# Mutations in a minibinder against the copper chaperone PCu(A)C

The target was the copper chaperone PCu(A)C from Sphingomonadaceae.

Target sequence: MRKLVLFAAFGLAACGGSEPDARVAIGDGWARATIDGQPMGAAYLTITNTGGVPVTLTGASSPVAAGVGLHGTNYDDGIARMRPITQIVLEPGERHEFAPGSDHLMLEGLSAPLKSGRTFPVTLDFETIPDQTVEIAVIDAGSR

Starting binder sequence: MKFIFEFDENFEFEFTLEELKEMPKNGDKFREFFKEKAKKAGYDPEEMQKYFRFLLEEFEDLQ

Predicted starting complex, target first:
Amino acid sequence: MRKLVLFAAFGLAACGGSEPDARVAIGDGWARATIDGQPMGAAYLTITNTGGVPVTLTGASSPVAAGVGLHGTNYDDGIARMRPITQIVLEPGERHEFAPGSDHLMLEGLSAPLKSGRTFPVTLDFETIPDQTVEIAVIDAGSR
Amino acid sequence: MKFIFEFDENFEFEFTLEELKEMPKNGDKFREFFKEKAKKAGYDPEEMQKYFRFLLEEFEDLQ
Repeated sequence: MRKLVLFAAFGLAACGGSEPDARVAIGDGWARATIDGQPMGAAYLTITNTGGVPVTLTGASSPVAAGVGLHGTNYDDGIARMRPITQIVLEPGERHEFAPGSDHLMLEGLSAPLKSGRTFPVTLDFETIPDQTVEIAVIDAGSR
Repeated sequence: MKFIFEFDENFEFEFTLEELKEMPKNGDKFREFFKEKAKKAGYDPEEMQKYFRFLLEEFEDLQ
């Protein structure tokens, strides 16, 4: 008498990620309202590398503007410089803040005014992870 | 002390702290001030006009 059906070889979903996670968290997205005929604006947000490998931000875009540029403001020896940034590398655990008087996302060629109480999407372009789309809250000019 | 704004490879401005303190706050006077600064720096003021409102907000953020 043999009992046995021994082989339910089951298995095995061996498809775990074999590499450290490349991952970001994006928060606090906001912009000041603009008026009719204002072609430029700025958006602000934070990016945190929540993964285990470096992540590189290479650009941005939005349907509300003809272009979105990364721009930085540096203060050194009594000189403030605002200039384009081609990329930003975030090491694991690093937080990068776009804030007034510092770095910002420059919105170029706005197709319509940014209106307080509305939102608009911005897509952040990364080198090694999928692009990330976040909502930007428009607030009254002068409130932040 | 000086403040330098680089918008892209074609534009660079330098402002002293005194110029920033005296900068007009209303749009028409700010426009005239900035046009004169652009001309003295060798830029076309019409090319710079797309930056006027953005620069006003940036200058306020620096203060």

All structures and binding effects here were computed, and confirming them would take experiments.

## The binder's first strand and second helix

The first mutant, Ile4→Tyr + Glu6→Asp, altered the first strand of the starting binder, which could not be placed reliably on the target. It was predicted to be a weaker binder than this baseline. Its own placement was also uncertain, so contacts offered no explanation.

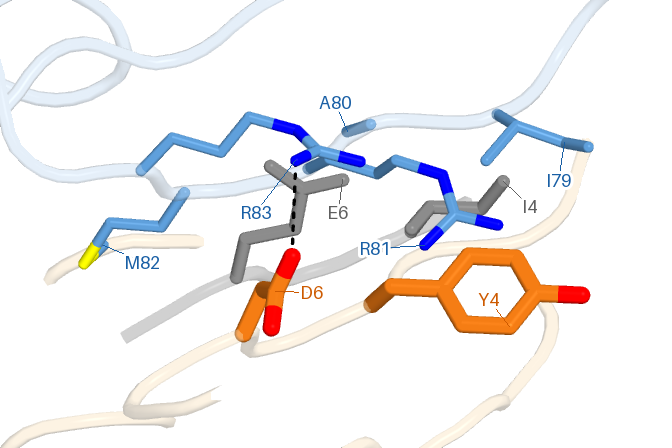
Ile4→Tyr + Glu6→Asp with target Ile79 through Arg83, showing old side chains in gray, new ones in orange and target residues in blue. The close-ups each come from a single predicted structure, whose polar contacts are dashed; the text counts only contacts that most of the models share.

Met1→Tyr + Glu6→His put aromatic rings at the N-terminus and in the first strand, where contacts were unknown. Predicted binding held about steady, and no clear binding mode emerged.

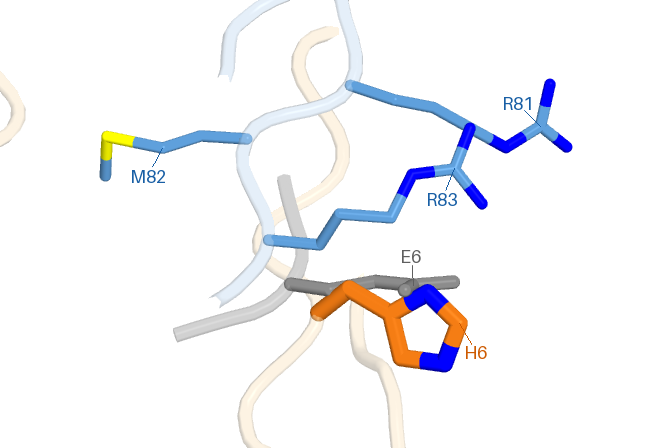
Glu6→His with target Arg81, Met82 and Arg83.

Met1→Gln + Asp61→Tyr made the N-terminal residue polar and removed a charge from the second helix. The mutant was expected to bind less tightly than the baseline, with no dependable structure to show why.

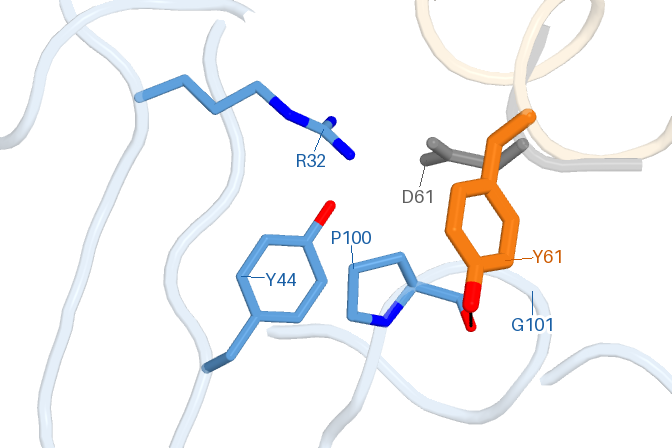
Asp61→Tyr with target Arg32, Tyr44 and Pro100.

Phe7→His + Glu58→Asp made a strand residue more polar and shortened a helix acid. The result was a weaker predicted binder than the baseline, its contacts again unresolved.

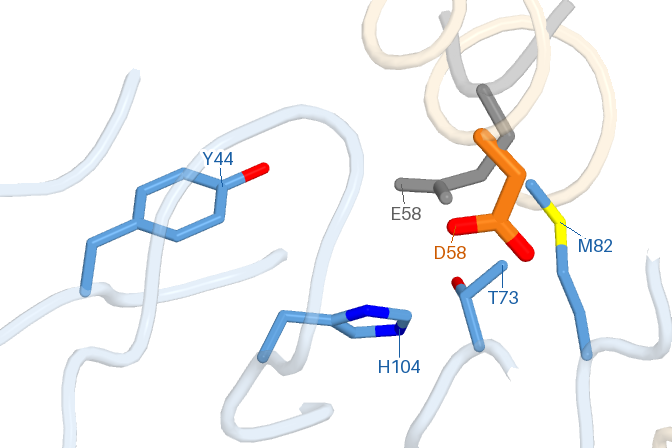
Glu58→Asp with target Tyr44, Met82 and His104.

Ile4→Val + Gln49→Ala trimmed side chains in the first strand and second helix. Predicted binding improved, and this mutant became the baseline. In its well-defined complex, Val4 lay against target Ile79 and Arg81 and formed backbone hydrogen bonds with target Ala80 and Met82, while Ala49 made no lasting contact. The smaller valine may have eased strand pairing, although neither mutation was tested alone.

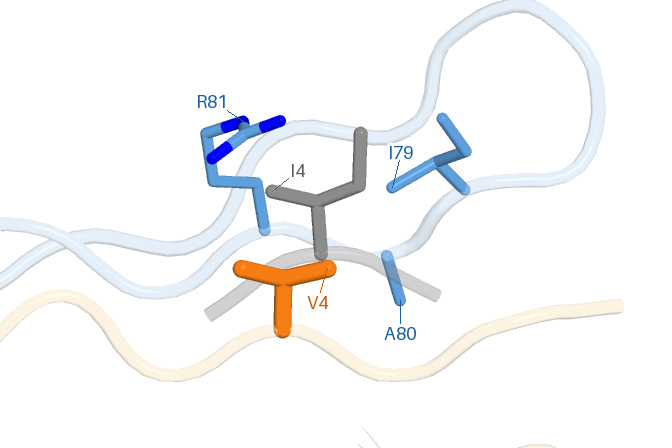
Ile4→Val with target Ile79, Ala80 and Arg81.

## The paired strands and their surroundings

Glu9→Asn + Asp61→Pro changed a loop residue outside the interface and an aspartate that formed a salt bridge with target Arg32 and touched Pro100. The mutant was predicted to bind less tightly than the baseline, and its placement became uncertain. Proline cannot keep the salt bridge and may also have distorted the helix.

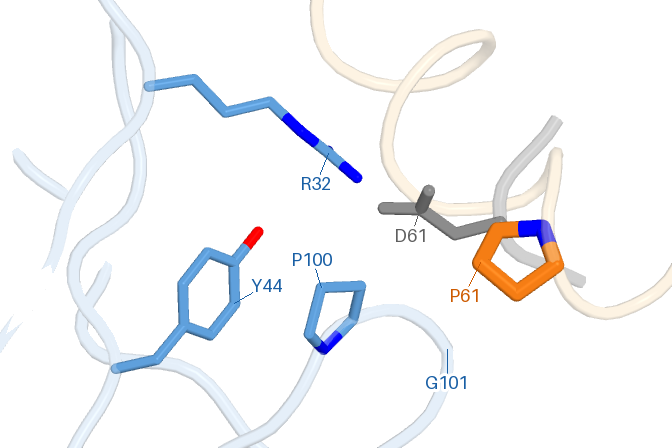
Asp61→Pro with target Arg32, Pro100 and Gly101.

In Lys2→Gln + Phe5→Val, the lysine had paired through its backbone with target Gly78 and Ala80, and the phenylalanine had contacted target His71, Met82 and Met106. Computed binding was essentially no different from the baseline. Gln2 kept the backbone bonds, whereas Val5 only grazed target Met82. Binder Phe7 left target Met40, and binder Tyr51 moved from target Pro39 to Met106, perhaps compensating for the missing ring. Neither mutation was retained.

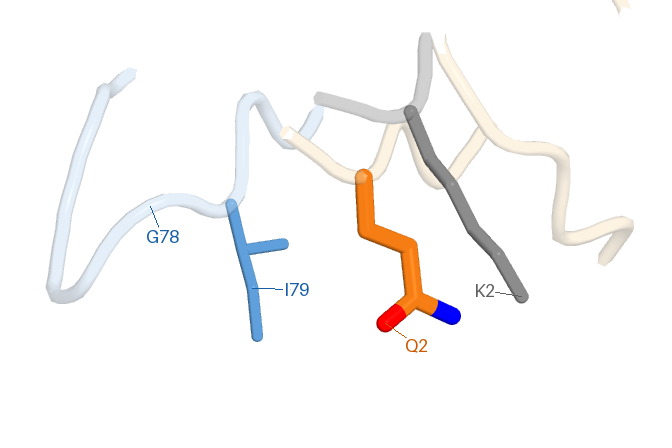
Lys2→Gln with target Gly78 and Ile79.

Val4→Leu + Asp8→Val + Glu58→Thr replaced the strand-pairing valine, an aspartate with no stable partner, and a glutamate that hydrogen-bonded to target Tyr44 and His104 and touched Met82. Predicted binding deteriorated, leaving no reliable complex. Leucine favors strands less than valine does, and threonine suits helices poorly, so either could have contributed.

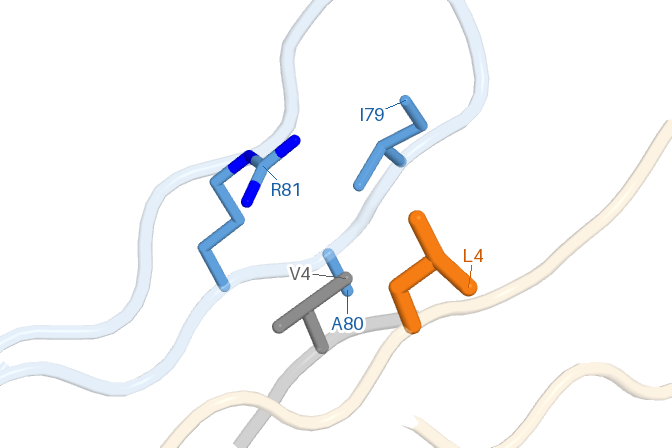
Val4→Leu with target Ile79, Ala80 and Arg81.

Glu6→Val + Asp61→Gln neutralized two acids. Glu6 had paired with the backbone of target Met82 and rested on Arg83 and Pro84, while Asp61 had engaged target Arg32. The mutant was expected to bind less tightly than the baseline. Its contacts were unresolved, but losing negative charge beside two target arginines was a plausible cause.

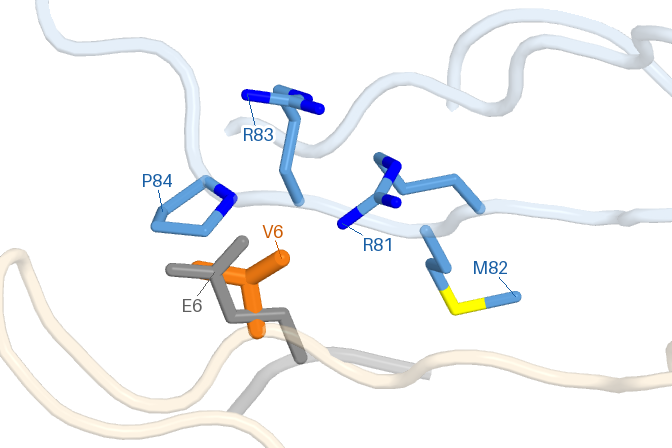
Glu6→Val with target Arg81 through Pro84.

Glu12→Lys + Phe54→Tyr + Leu62→Phe altered the second strand's salt bridge to target Arg81, a helix ring lying on target Met40, Gly41 and Met106, and a leucine touching target Met82 and Gly101. This was a weaker predicted binder than the baseline, with no settled placement. Charge repulsion, a buried hydroxyl or crowding could each have been responsible.

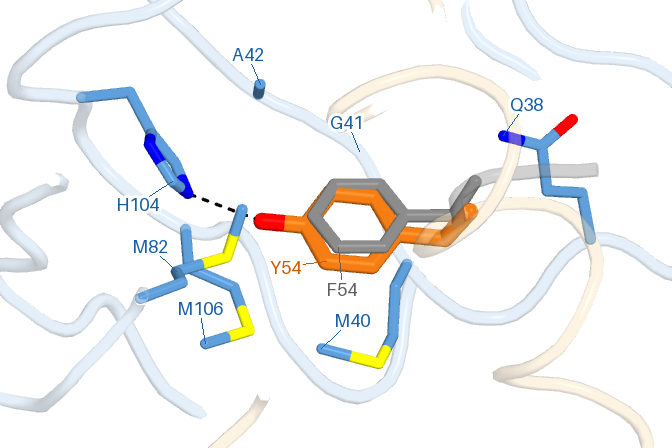
Phe54→Tyr with target Met40, Gly41 and Met106.

## The helix face near target Arg32 and Met82

Glu57→Arg + Glu58→Gln replaced adjacent helix acids. Glu57 had only brushed target Arg32 and Ala141, whereas Glu58 had hydrogen-bonded to target Tyr44 and His104. Predicted binding improved, and both mutations entered the baseline. Gln58 lost those bonds but still touched target Met82, and Arg57 lay against target Arg32 despite their like charges. Binder Phe5 gained contact with target His104, and binder Leu62 with target Ala80. Partly burying a charge at position 58 may have cost more than its hydrogen bonds returned.

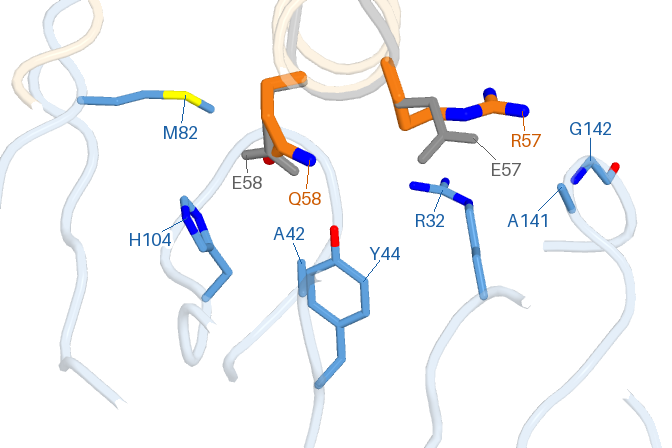
Glu57→Arg + Glu58→Gln with target Arg32, Tyr44, Met82 and His104.

Asp8→Glu + Pro24→Glu + Gln58→Glu changed an aspartate that skimmed target Pro84, a first-helix proline off the interface, and the glutamine on target Met82. The mutant was predicted to bind far less tightly than the baseline and could not be positioned reliably. The restored charge at 58 may have contributed, alongside the other changes.

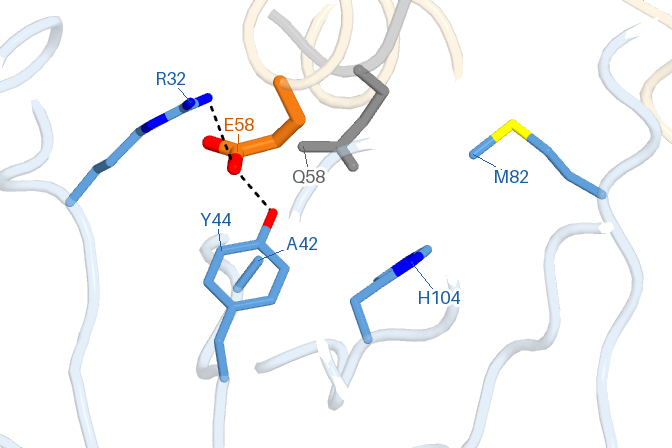
Gln58→Glu with target Arg32, Tyr44, Met82 and His104.

Asp28→Lys + Gln58→Glu combined the same mutation beside target Met82 with a charge reversal at a noncontacting site. It gave a weaker predicted binder than the baseline. Glu58 regained a hydrogen bond to target His104, but binder Leu62 lost target Ala80. Again, hydrogen bonding appeared not to repay the cost of the charge.

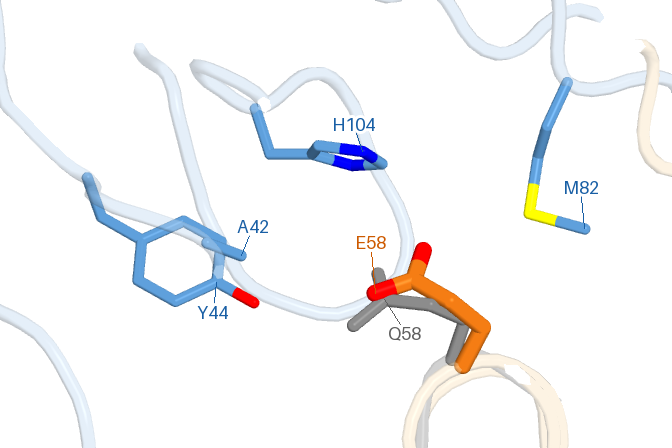
Gln58→Glu with target Ala42, Tyr44, Met82 and His104.

Val4→Ile + Glu47→Ala + Gln58→Glu enlarged the valine on target Arg81, removed an acid outside the interface and charged the residue on target Met82. Predicted binding deteriorated sharply, and the complex became ill-defined. Positions 4 and 58 had both reverted to their starting residues, so their penalties may have combined.

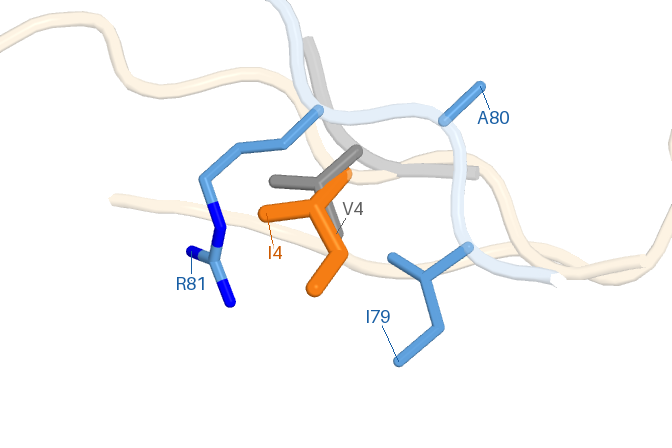
Val4→Ile with target Ile79, Ala80 and Arg81.

Lys2→Ser + Gln58→Met exchanged the lysine paired with target Gly78 and Ala80 and the glutamine on target Met82. The mutant was predicted to bind more tightly than the baseline and replaced it. Ser2 preserved the backbone bonds and Met58 still met target Met82, although binder Phe5 lost target His104. A flexible, nonpolar side chain probably suited the neighboring methionine, but serine's share was not isolated.

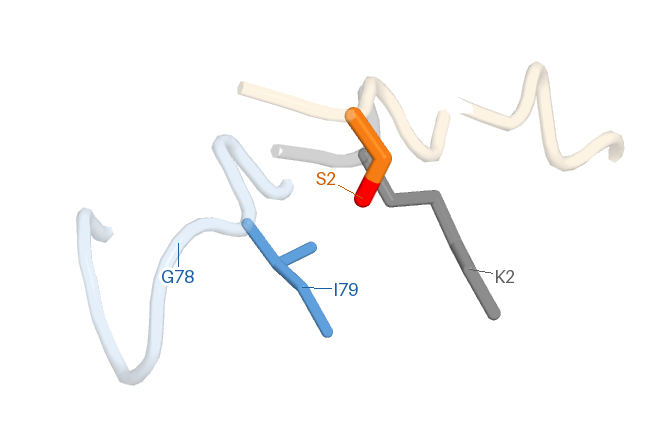
Lys2→Ser with target Gly78 and Ile79.

## The helices and the target's methionine patch

Phe54→Asp + Arg57→Leu removed the ring covering target Met40, Gly41 and Met106 and the arginine beside target Arg32. The mutant was a far weaker predicted binder than the baseline, with no trustworthy placement. A short carboxylate was probably a poor substitute on that nonpolar surface, though Leu57 may also have mattered.

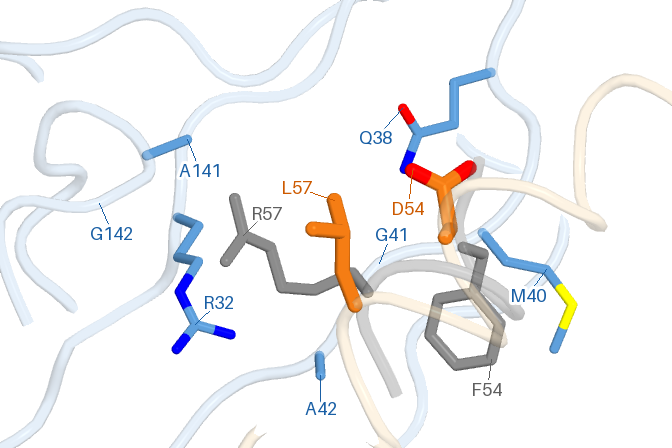
Phe54→Asp + Arg57→Leu, overlaid on the earlier design's pose, with target Arg32, Met40 and Gly41.

Glu19→Gln + Ala41→Leu + Leu55→Ala changed three helical residues, none in sustained contact with the target. Predicted binding improved, and all three were carried forward. The new residues also stayed off the target. However, binder Tyr51 gained contact with target Met106 and a hydrogen bond to Glu108, and binder Glu6 reached target Pro84. Binder Met1 left target Ile79 and Ala80, and binder Phe3 left target Met82. Repacking within the binder may have adjusted its fit.

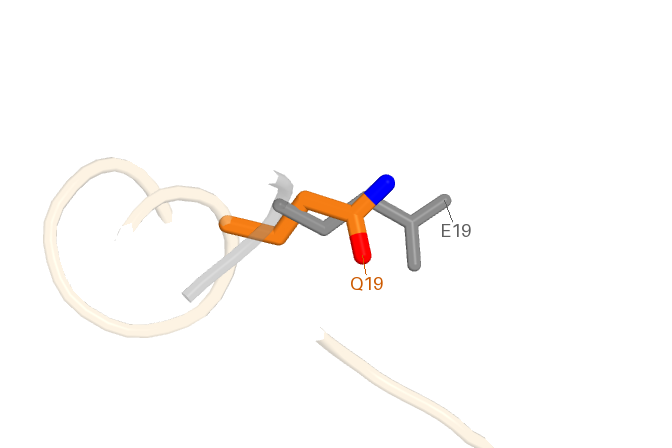
Glu19→Gln, with no target residue near enough to draw.

Asp8→Glu + Met58→Glu lengthened an acid with no regular partner and replaced the methionine nestled against target Ala42, Met82 and His104. The mutant was expected to bind far less tightly than the baseline. Its contacts were unresolved, but the loss agreed with the other mutants restoring Glu58 and suggested that this site disfavored an acid. Glu8, present in two large losses, could not be excluded as a cause.

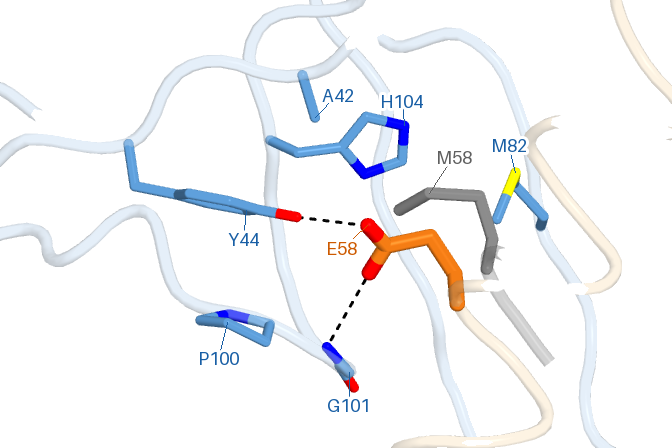
Met58→Glu with target Ala42, Tyr44, Met82 and His104.

## The whole interface

The best design carried Lys2→Ser + Ile4→Val + Glu19→Gln + Ala41→Leu + Gln49→Ala + Leu55→Ala + Glu57→Arg + Glu58→Met. It had a confidently modelled interface and was predicted to bind far better than the starting design.

Final binder sequence: MSFVFEFDENFEFEFTLEQLKEMPKNGDKFREFFKEKAKKLGYDPEEMAKYFRFALRMFEDLQ

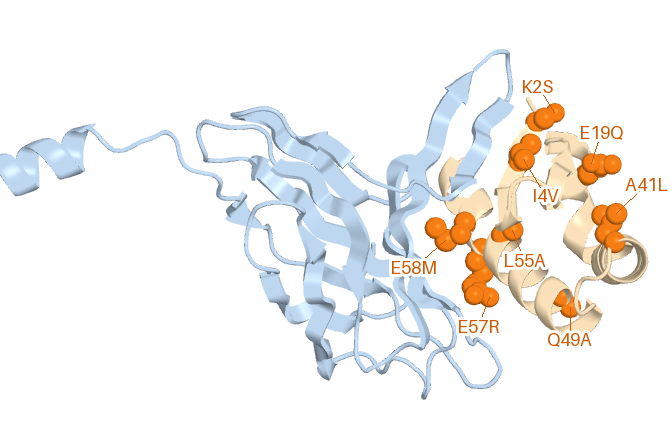
The final complex, with the target in pale blue, the binder in pale orange and side chains that differ from the start as orange spheres.

The predictions favored a binder strand whose backbone at positions 2, 4 and 6 paired with target Gly78, Ala80 and Met82. Position 2 accepted several polar side chains, whereas designs with compact Val4 outperformed those with larger residues there. Binder Phe5 contacted target Met82 and Met106, although valine was tolerated in one double mutant.

They also favored a nonpolar helix face over target Met40, Met82 and Met106, supplied by binder Tyr51, Phe54, Met58 and Leu62. Polar contacts surrounded it: binder Glu12 and Asp61 formed salt bridges with target Arg81 and Arg32, and binder Tyr51 and Arg57 hydrogen-bonded to target Glu108 and the Met40 backbone, respectively.

Because mutations always came in groups, these preferences remained inferences. The predictions argued against enlarging binder position 4, removing the acids that faced target arginines, and placing an acid at position 54 or, most consistently, at 58, even where it could form hydrogen bonds.